A binder for this site on a Pseudomonas DUF4376 domain-containing protein faces a mixed surface: aromatic rings, leucines and prolines lie among acidic side chains and a few arginines, spread over helices, strands and loops. Covering the nonpolar parts means also accommodating the charges beside them. All structures and outcomes here are computed predictions, and none is an experimental measurement.

Target sequence: MKLYQWDNQYLHNSVVFEVDPLDALPPRTTPTAPPKTTGTQVARWTGSAWEKLSKAPEQLPLPEPDWLPLIATRRYQAEISGITLEGLPIETDDRSKLLINGAAARAARDSNYTLKWKTLEGFVDLPAAQVLIMADAVSDHVQDCFNREAELQAAVADGSITAEMLDQGWPA

Starting design, a 67-residue minibinder with four helices: SSAEDEAEFERLIRSFMQDAQDNGEYILRQRRRGKATPEQIEAFLRQLPDEQRRLVEGFLRRVRARQ

Here is the predicted structure of the unmutated complex.
């Protein structure tokens, strides 16, 4: 069955759903088709029928996206996306960061410590100095992600933020 | 993962105005049931203001790149 949608101002927004009559209904819809409109005419839902208006009512400016949670999402995705250090892929998810930091703490106390590290080609033994280098690289990656987040938050504050900027400037 | 992609989409649409949130939630529900059509997704994108539409288009590009 066809369902015709209205927006929060009750105007038909040209969205039409084709749904199974037994399925969940889309929000703000009616099976009643709106009247045909030409030129500047619009259809408005009255609560029980469509009425034709000669033109759309004056619209308020659209609100900005809530940028801060979107930026935080992108920062976290970049943070956990992994890095490559001298050809070695290193996972940077929360569990991997915890394990790497624990290994680095051990390596800092014991210069003879070695870490068995899983690669696509099997396990390798990483000496303590390499474990410290690996932990520093992971820390630098996380810092770079948060530095980019801070830059984007400044762009929100000065009004220069754009959707494209959320896909740009992340490390790795 | 599909679960992480869905969580990102939910967070994205929560940043929008209420009627866009309602439509986005319906699309996600239909997608989980295998009933979302390309036409419904296109209609959802068309009704968004330019910046919000670009945010969703960016999300879709990122999801495709992960697959």
């Amino acid at each position: 069955m066809k369902l015709y949608q209205w927006d929060n101002q009750y105007l038909h927004n040209s969205v039409v759903f084709e749904v199974d009559p037994l399925d969940a209904l889309p929000p703000r819809t009616t099976p009643t088709a709106p009247p045909k409109t030409t030129g500047t005419q619009v259809a408005r839902w009255t609560g029980s029928a469509w009425e034709k208006l000669s033109k759309a009512p004056e619209q308020l400016p659209l609100p900005e996206p809530d940028w801060l949670p979107l930026i935080a999402t992108r920062r976290y995705q970049a943070e956990i996306s992994g890095i490559t250090l001298e050809g070695l892929p290193i996972e940077t998810d929360d569990r991997s960061k915890l394990l790497i930091n624990g290994a680095a703490a051990r390596a800092a106390r014991d210069s003879n410590y070695t870490l068995k590290w899983k690669t696509l080609e099997g396990f390798v033994d990483l000496p303590a100095a390499q474990v410290l280098i690996m932990a520093d690289a992971v820390s630098d990656h996380v810092q770079d992600c948060f530095n980019r987040e801070a830059e984007l938050q400044a762009a929100v504050a000065d009004g220069s933020i754009t959707a494209e900027m959320l896909d740009q400037g992340w490390p790795a | 993962s599909s679960a992480e992609d869905e969580a990102e989409f939910e967070r994205l649409i929560r940043s929008f105005m209420q009627d866009a949130q309602d439509n986005g939630e319906y699309i996600l529900r239909q997608r989980r049931r295998g009933k979302a059509t390309p036409e419904q997704i296109e209609a959802f994108l068309r009704q968004l203001p330019d910046e919000q539409r670009r945010l969703v288009e960016g999300f879709l590009r990122r999801v495709r790149a992960r697959q």

Each variant makes one or more replacements in the running best, initially the starting design, and is compared with it.

E8→A, in the binder's first helix, decreases predicted affinity. The glutamate hydrogen-bonds to target Q77, which alanine's methyl group cannot do. Losing that bond is a plausible cause, though the variant cannot be placed reliably on the target. E8 stays.

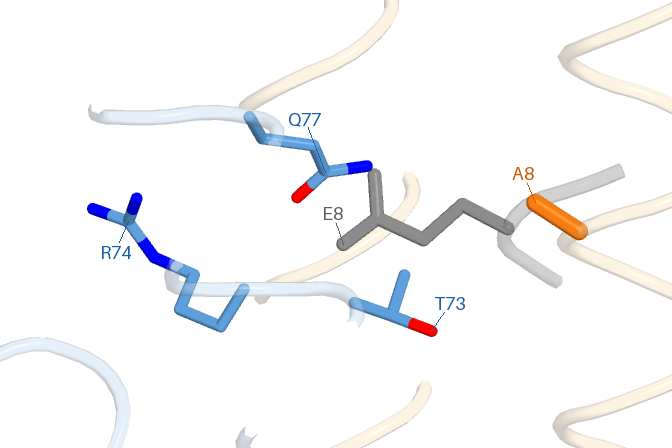
E8→A near target T73, R74 and Q77, with the old side chain in gray, the new one in orange and target residues in blue. Only one of the repeated predictions is pictured each time, with dashes for its possible hydrogen bonds; the text follows the consensus of the predictions, so the two can differ.

With R33→G in helix 2, predicted affinity decreases sharply. The arginine forms a salt bridge with target D23. Glycine removes the charge and tends to loosen helices, and either effect could contribute. How this variant sits is uncertain, and it is dropped.

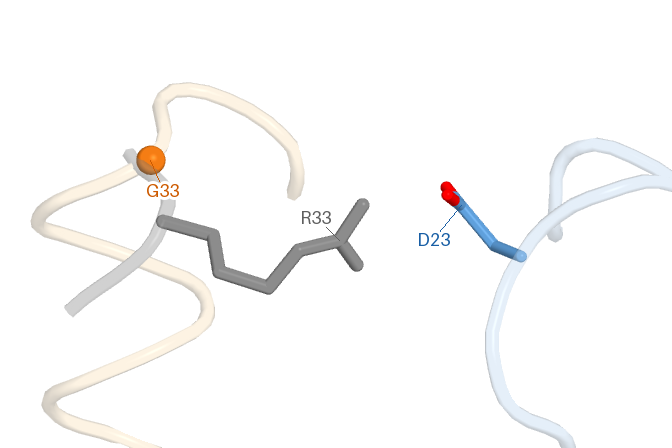
R33→G beside target D23, with the variant laid onto the earlier design's pose.

R54→K, in helix 4, increases predicted affinity and becomes the running best. In the starting design the arginine only grazes target A163 and E164, whereas lysine forms a salt bridge with E164. Both side chains are positive, so the gain probably reflects where the charge lands.

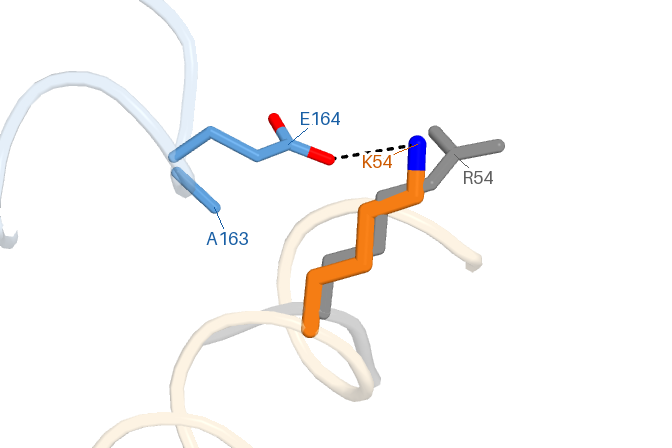
R54→K beside target A163 and E164.

Q40→S in helix 3 brings a large decrease in predicted affinity. Glutamine rests against the ring of target F17. With serine, the binder adopts a different pose, in which this position only brushes target L22. The longer side chain may help seat the binder against the target's strand, and it is retained.

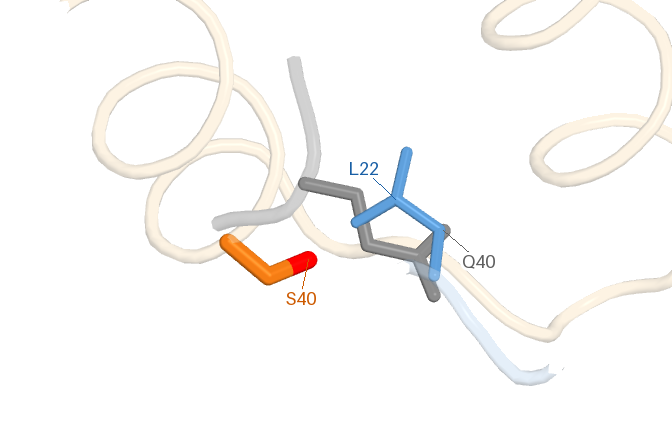
Q40→S near target L22, with the old binder laid onto the new pose.

Q18→A, at the start of helix 2, leaves predicted affinity about the same. Both residues make only glancing contact with target N8. Elsewhere, binder Q52 gains a hydrogen bond to the backbone of target P63 and packing against P65, and binder K54 settles against target E164, without evident benefit. The running best is unchanged.

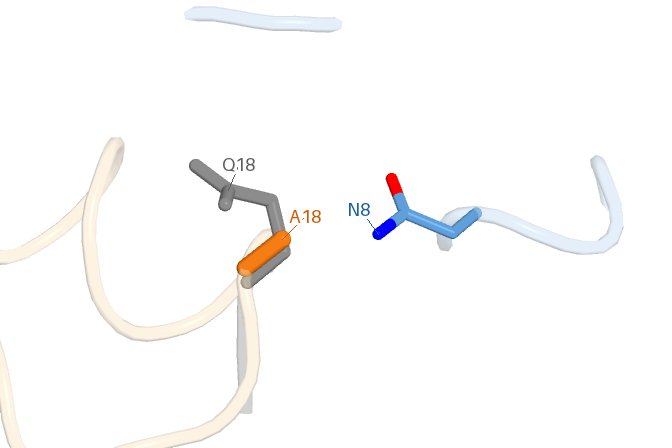
Q18→A near target N8.

With Q18→L, predicted affinity holds roughly steady. Leucine also just skims target N8, so its nonpolar bulk apparently finds little to cover. Glutamine stays.

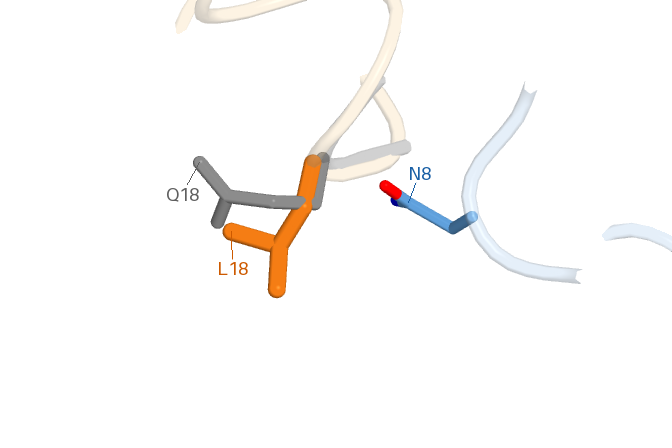
Q18→L near target N8.

M17→P, in the loop before helix 2, increases predicted affinity and is carried forward. Proline lies against target P63, as methionine does. Binder Q52 and K54 gain the same contacts seen with the neutral Q18→A, so contacts alone do not explain the improvement. Proline restricts the backbone and may hold the loop in a useful shape.

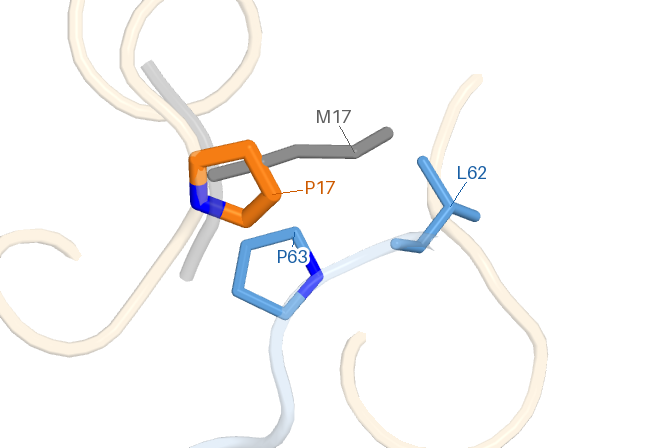
M17→P beside target L62 and P63.

For Y26→F/R33→I/L55→V, predicted affinity decreases. In helix 2, phenylalanine keeps the ring's packing against target F17, L25, P26 and P27 but lacks the hydroxyl that bonds to the backbone of A24. Isoleucine gives up the salt bridge to target D23. In helix 4, valine still meets target W67 and A163 but trades P65 and L70 for L166. Any of these losses could matter, and none of the replacements is kept.

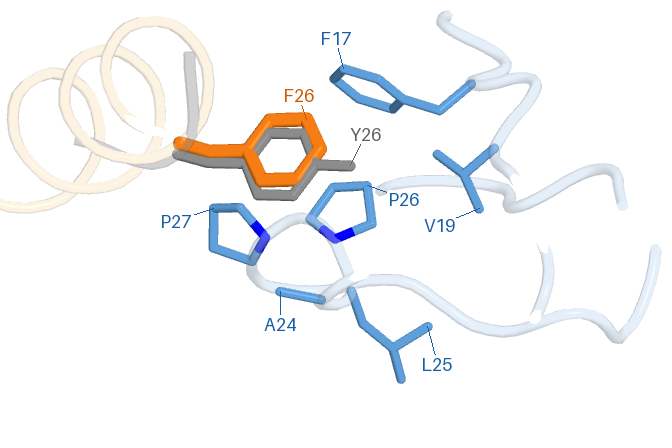
Y26→F among target F17, V19, A24, L25, P26 and P27.

D19→V/L28→M/K54→R increases predicted affinity, and all three pass into the running best. Early in helix 2, aspartate lies against target N8 and makes a backbone hydrogen bond to R28. Valine instead packs against target D7 and R28, with its backbone bonded to N8. Removing a negative charge near target D7 may help. Binder position 28, in the same helix, has no lasting target contact before or after. The restored R54 now keeps the salt bridge to target E164, so that pairing does not require lysine. No single replacement can take the credit.

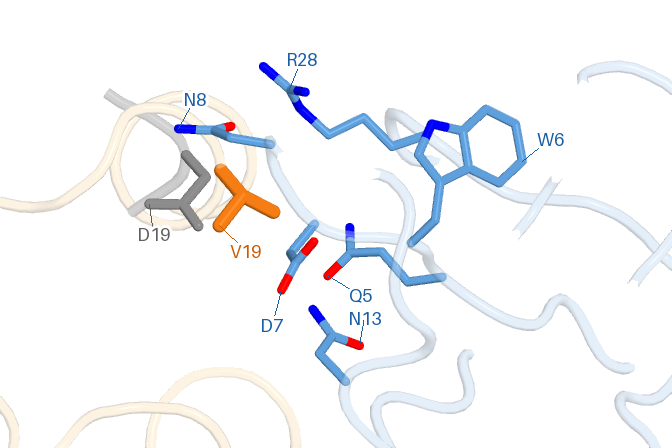
D19→V among target Q5, W6, D7, N8, N13 and R28.

Combining F16→Y/P17→G/L55→M decreases predicted affinity greatly. The binder's two loop positions lose their faint contacts, F16 with target P63 and P17 with target N8 and L62. Methionine keeps leucine's partners, target P65, W67 and A163, while binder V19 loses its backbone bond to target N8. A more flexible glycine loop could be responsible, but the replacements are not tested separately. All are discarded.

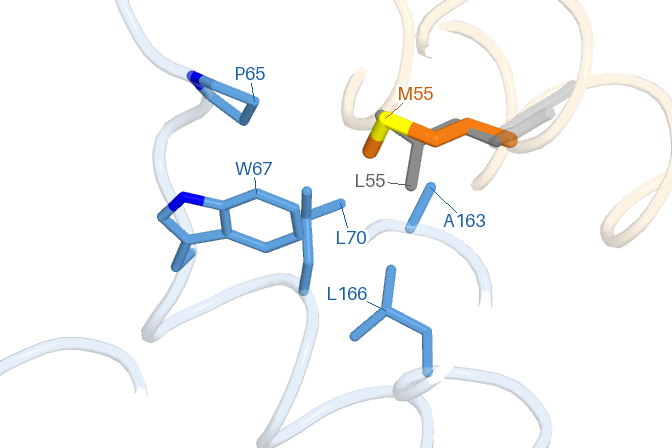
L55→M among target P65, W67, L70, A163 and L166.

E8→Y/V19→H/L55→V produces a steep decrease in predicted affinity. Tyrosine lies against target T73 and Q77 without glutamate's hydrogen bond. Histidine packs against target N8 and P63, and its backbone bond moves from N8 to R28. Valine at binder position 55 loses target P65 and W67, touching only A163 and L166, perhaps because it is shorter than leucine. With several regions disturbed together, the cause is unresolved, and the running best stands.

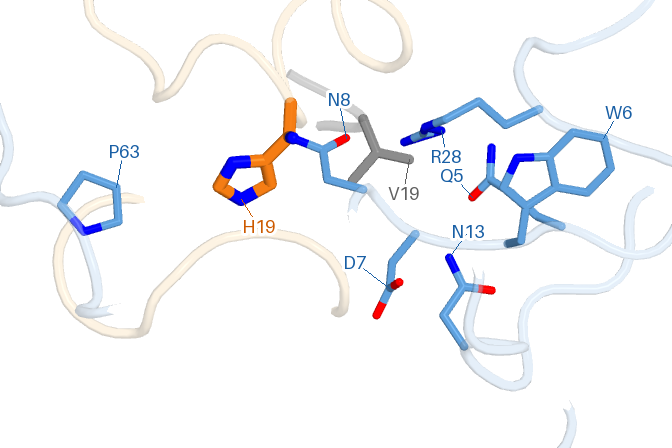
V19→H with nearby target residues, including D7, N8, R28 and P63.

Under V19→L/Q30→A/K35→L, predicted affinity decreases by a wide margin. Leucine at binder position 19 still meets target D7 and R28, but the backbone bond to N8 disappears. Further along helix 2, alanine removes the hydrogen bond from Q30 to target D23. Position 35, in the binder's next loop, hardly reaches D23 either way, though leucine takes a positive charge from its vicinity. The lost polar interactions may together account for the result, and the variant is set aside.

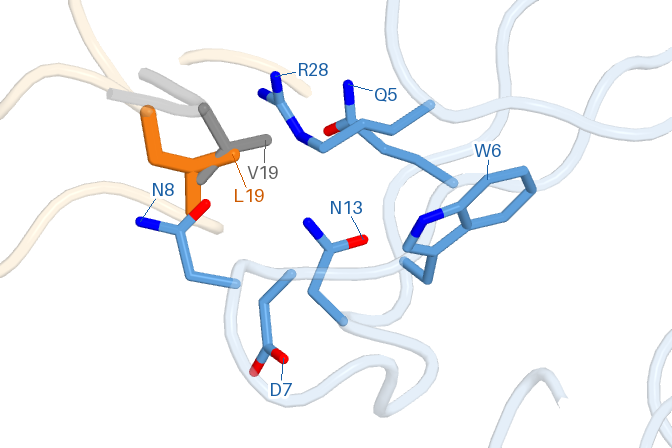
V19→L with nearby target residues, including D7, N8 and R28.

Q18→H decreases predicted affinity and is not kept. Glutamine lightly brushes target N8 and R28, while histidine has no persistent partner. Neighboring binder V19 loses its packing against target D7 and R28, and the preceding binder loop changes contacts. Since alanine and leucine are tolerated here in an earlier design, the cost may come from histidine disturbing its neighbors.

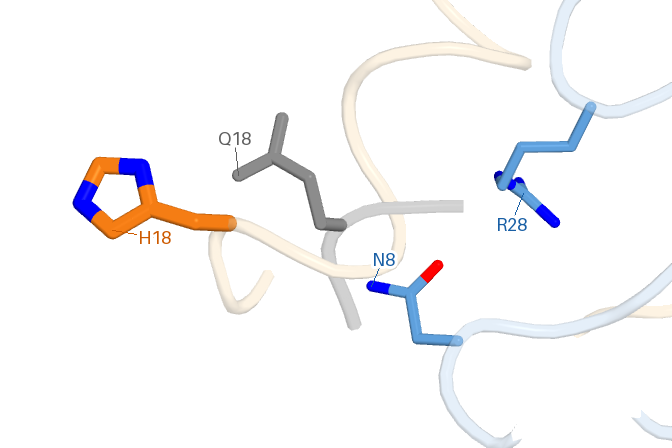
Q18→H near target N8 and R28.

L12→H/F16→Y/R62→H leads to a large decrease in predicted affinity. In the running best, L12 in helix 1 covers target L70, and F16 grazes target P63. Binder R62 in helix 4 pairs with target D167 while lying against the like-charged R74. Histidine is more polar than leucine and, unlike arginine, mostly uncharged, so it may serve neither role. The variant has no dependable pose in which to check this, and is dropped.

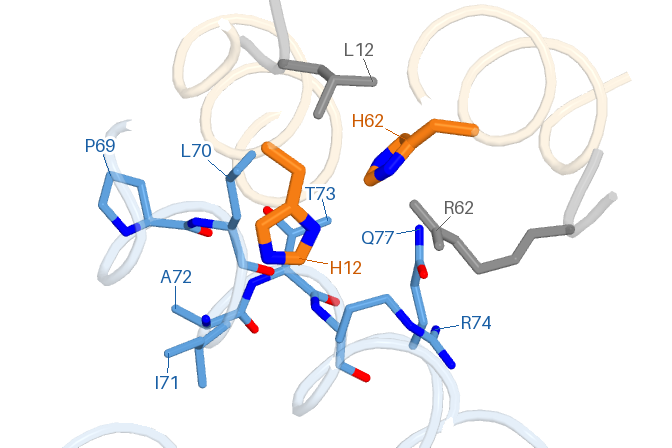
R62→H and L12→H near target P69, L70, T73, R74 and Q77, with the variant laid onto the earlier design's pose.

With S15→T, in the loop after helix 1, predicted affinity decreases strongly. Serine sits against target P65, whereas threonine sits against D66. Binder R11 loses its hydrogen bond to target T73, and binder V19 its backbone bond to target N8. The added methyl group seems to shift the loop enough to affect the helices on both sides. Serine stays.

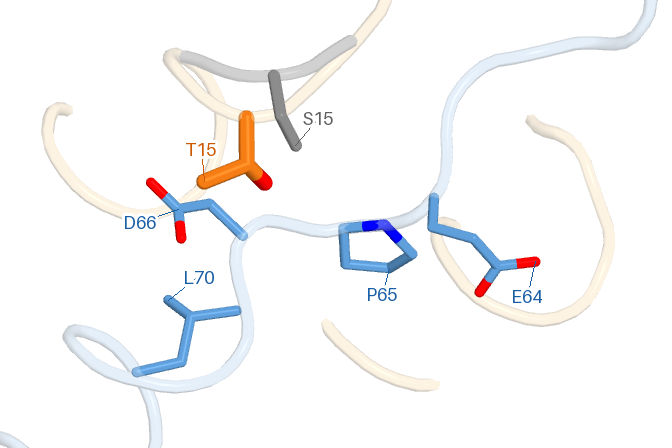
S15→T beside target E64, P65, D66 and L70.

R54→F sharply decreases predicted affinity. The ring packs against target A163, but the salt bridge to E164 is gone. Together with the lysine and arginine results, this suggests that a well-placed positive charge is worth more here than nonpolar contact. Arginine is retained.

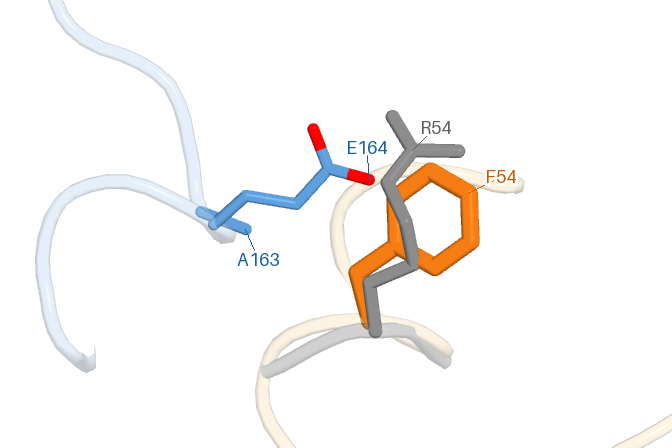
R54→F beside target A163 and E164.

For L12→E, the decrease in predicted affinity is large. Glutamate still lies against target L70, but brings a charge to a nonpolar contact, which is probably costly. Binder E8 and R11 lose their respective packing and hydrogen bond with target T73, and binder V19 loses its bond to target N8. Leucine stays.

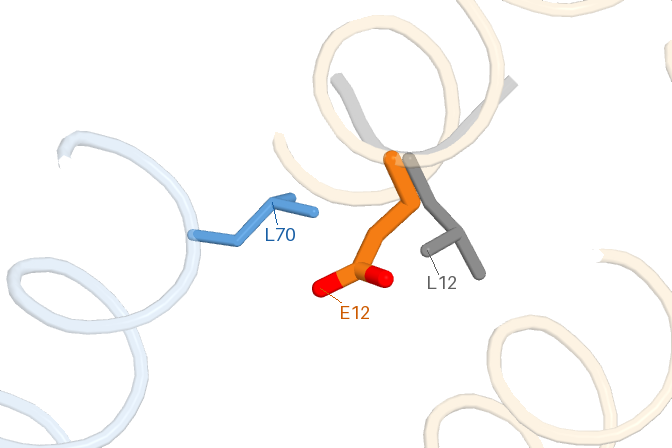
L12→E beside target L70.

The best design overall comes from the D19→V/L28→M/K54→R variant, and its predicted affinity is far above the start's, with a confidently modelled interface. Because position 54 returns to arginine, its net replacements are M17→P/D19→V/L28→M.

Final sequence: SSAEDEAEFERLIRSFPQVAQDNGEYIMRQRRRGKATPEQIEAFLRQLPDEQRRLVEGFLRRVRARQ

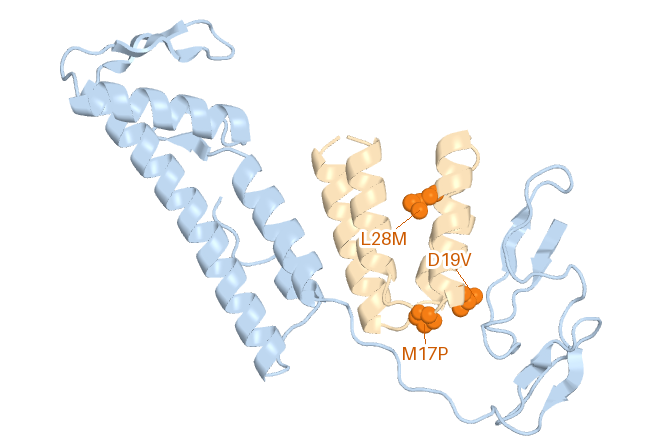
The whole final complex, with the target in pale blue, the binder in pale orange and side chains that differ from the start as orange spheres.

The predictions favor a binder that matches nonpolar patches with nonpolar side chains and gives the surrounding polar groups partners. Single replacements support leucine at 12 against target L70, positive residues at 33 and 54 for target D23 and E164, a hydrogen-bonding glutamate at 8 for target Q77, and glutamine's reach at 40 toward target F17. In the binder's first loop, they favor a small serine at 15 and a rigid proline at 17.

Combined replacements give weaker support to binder V19 bonded through its backbone to target N8, Y26 bonded to target A24, Q30 at target D23, L55 against target P65 and W67, and R62 paired with target D167. Binder position 18 tolerates alanine or leucine, though histidine fares worse in a later design. The predictions argue against removing the salt bridges, placing a charge against target L70, shortening the side chain at 40 or branching the one at 15.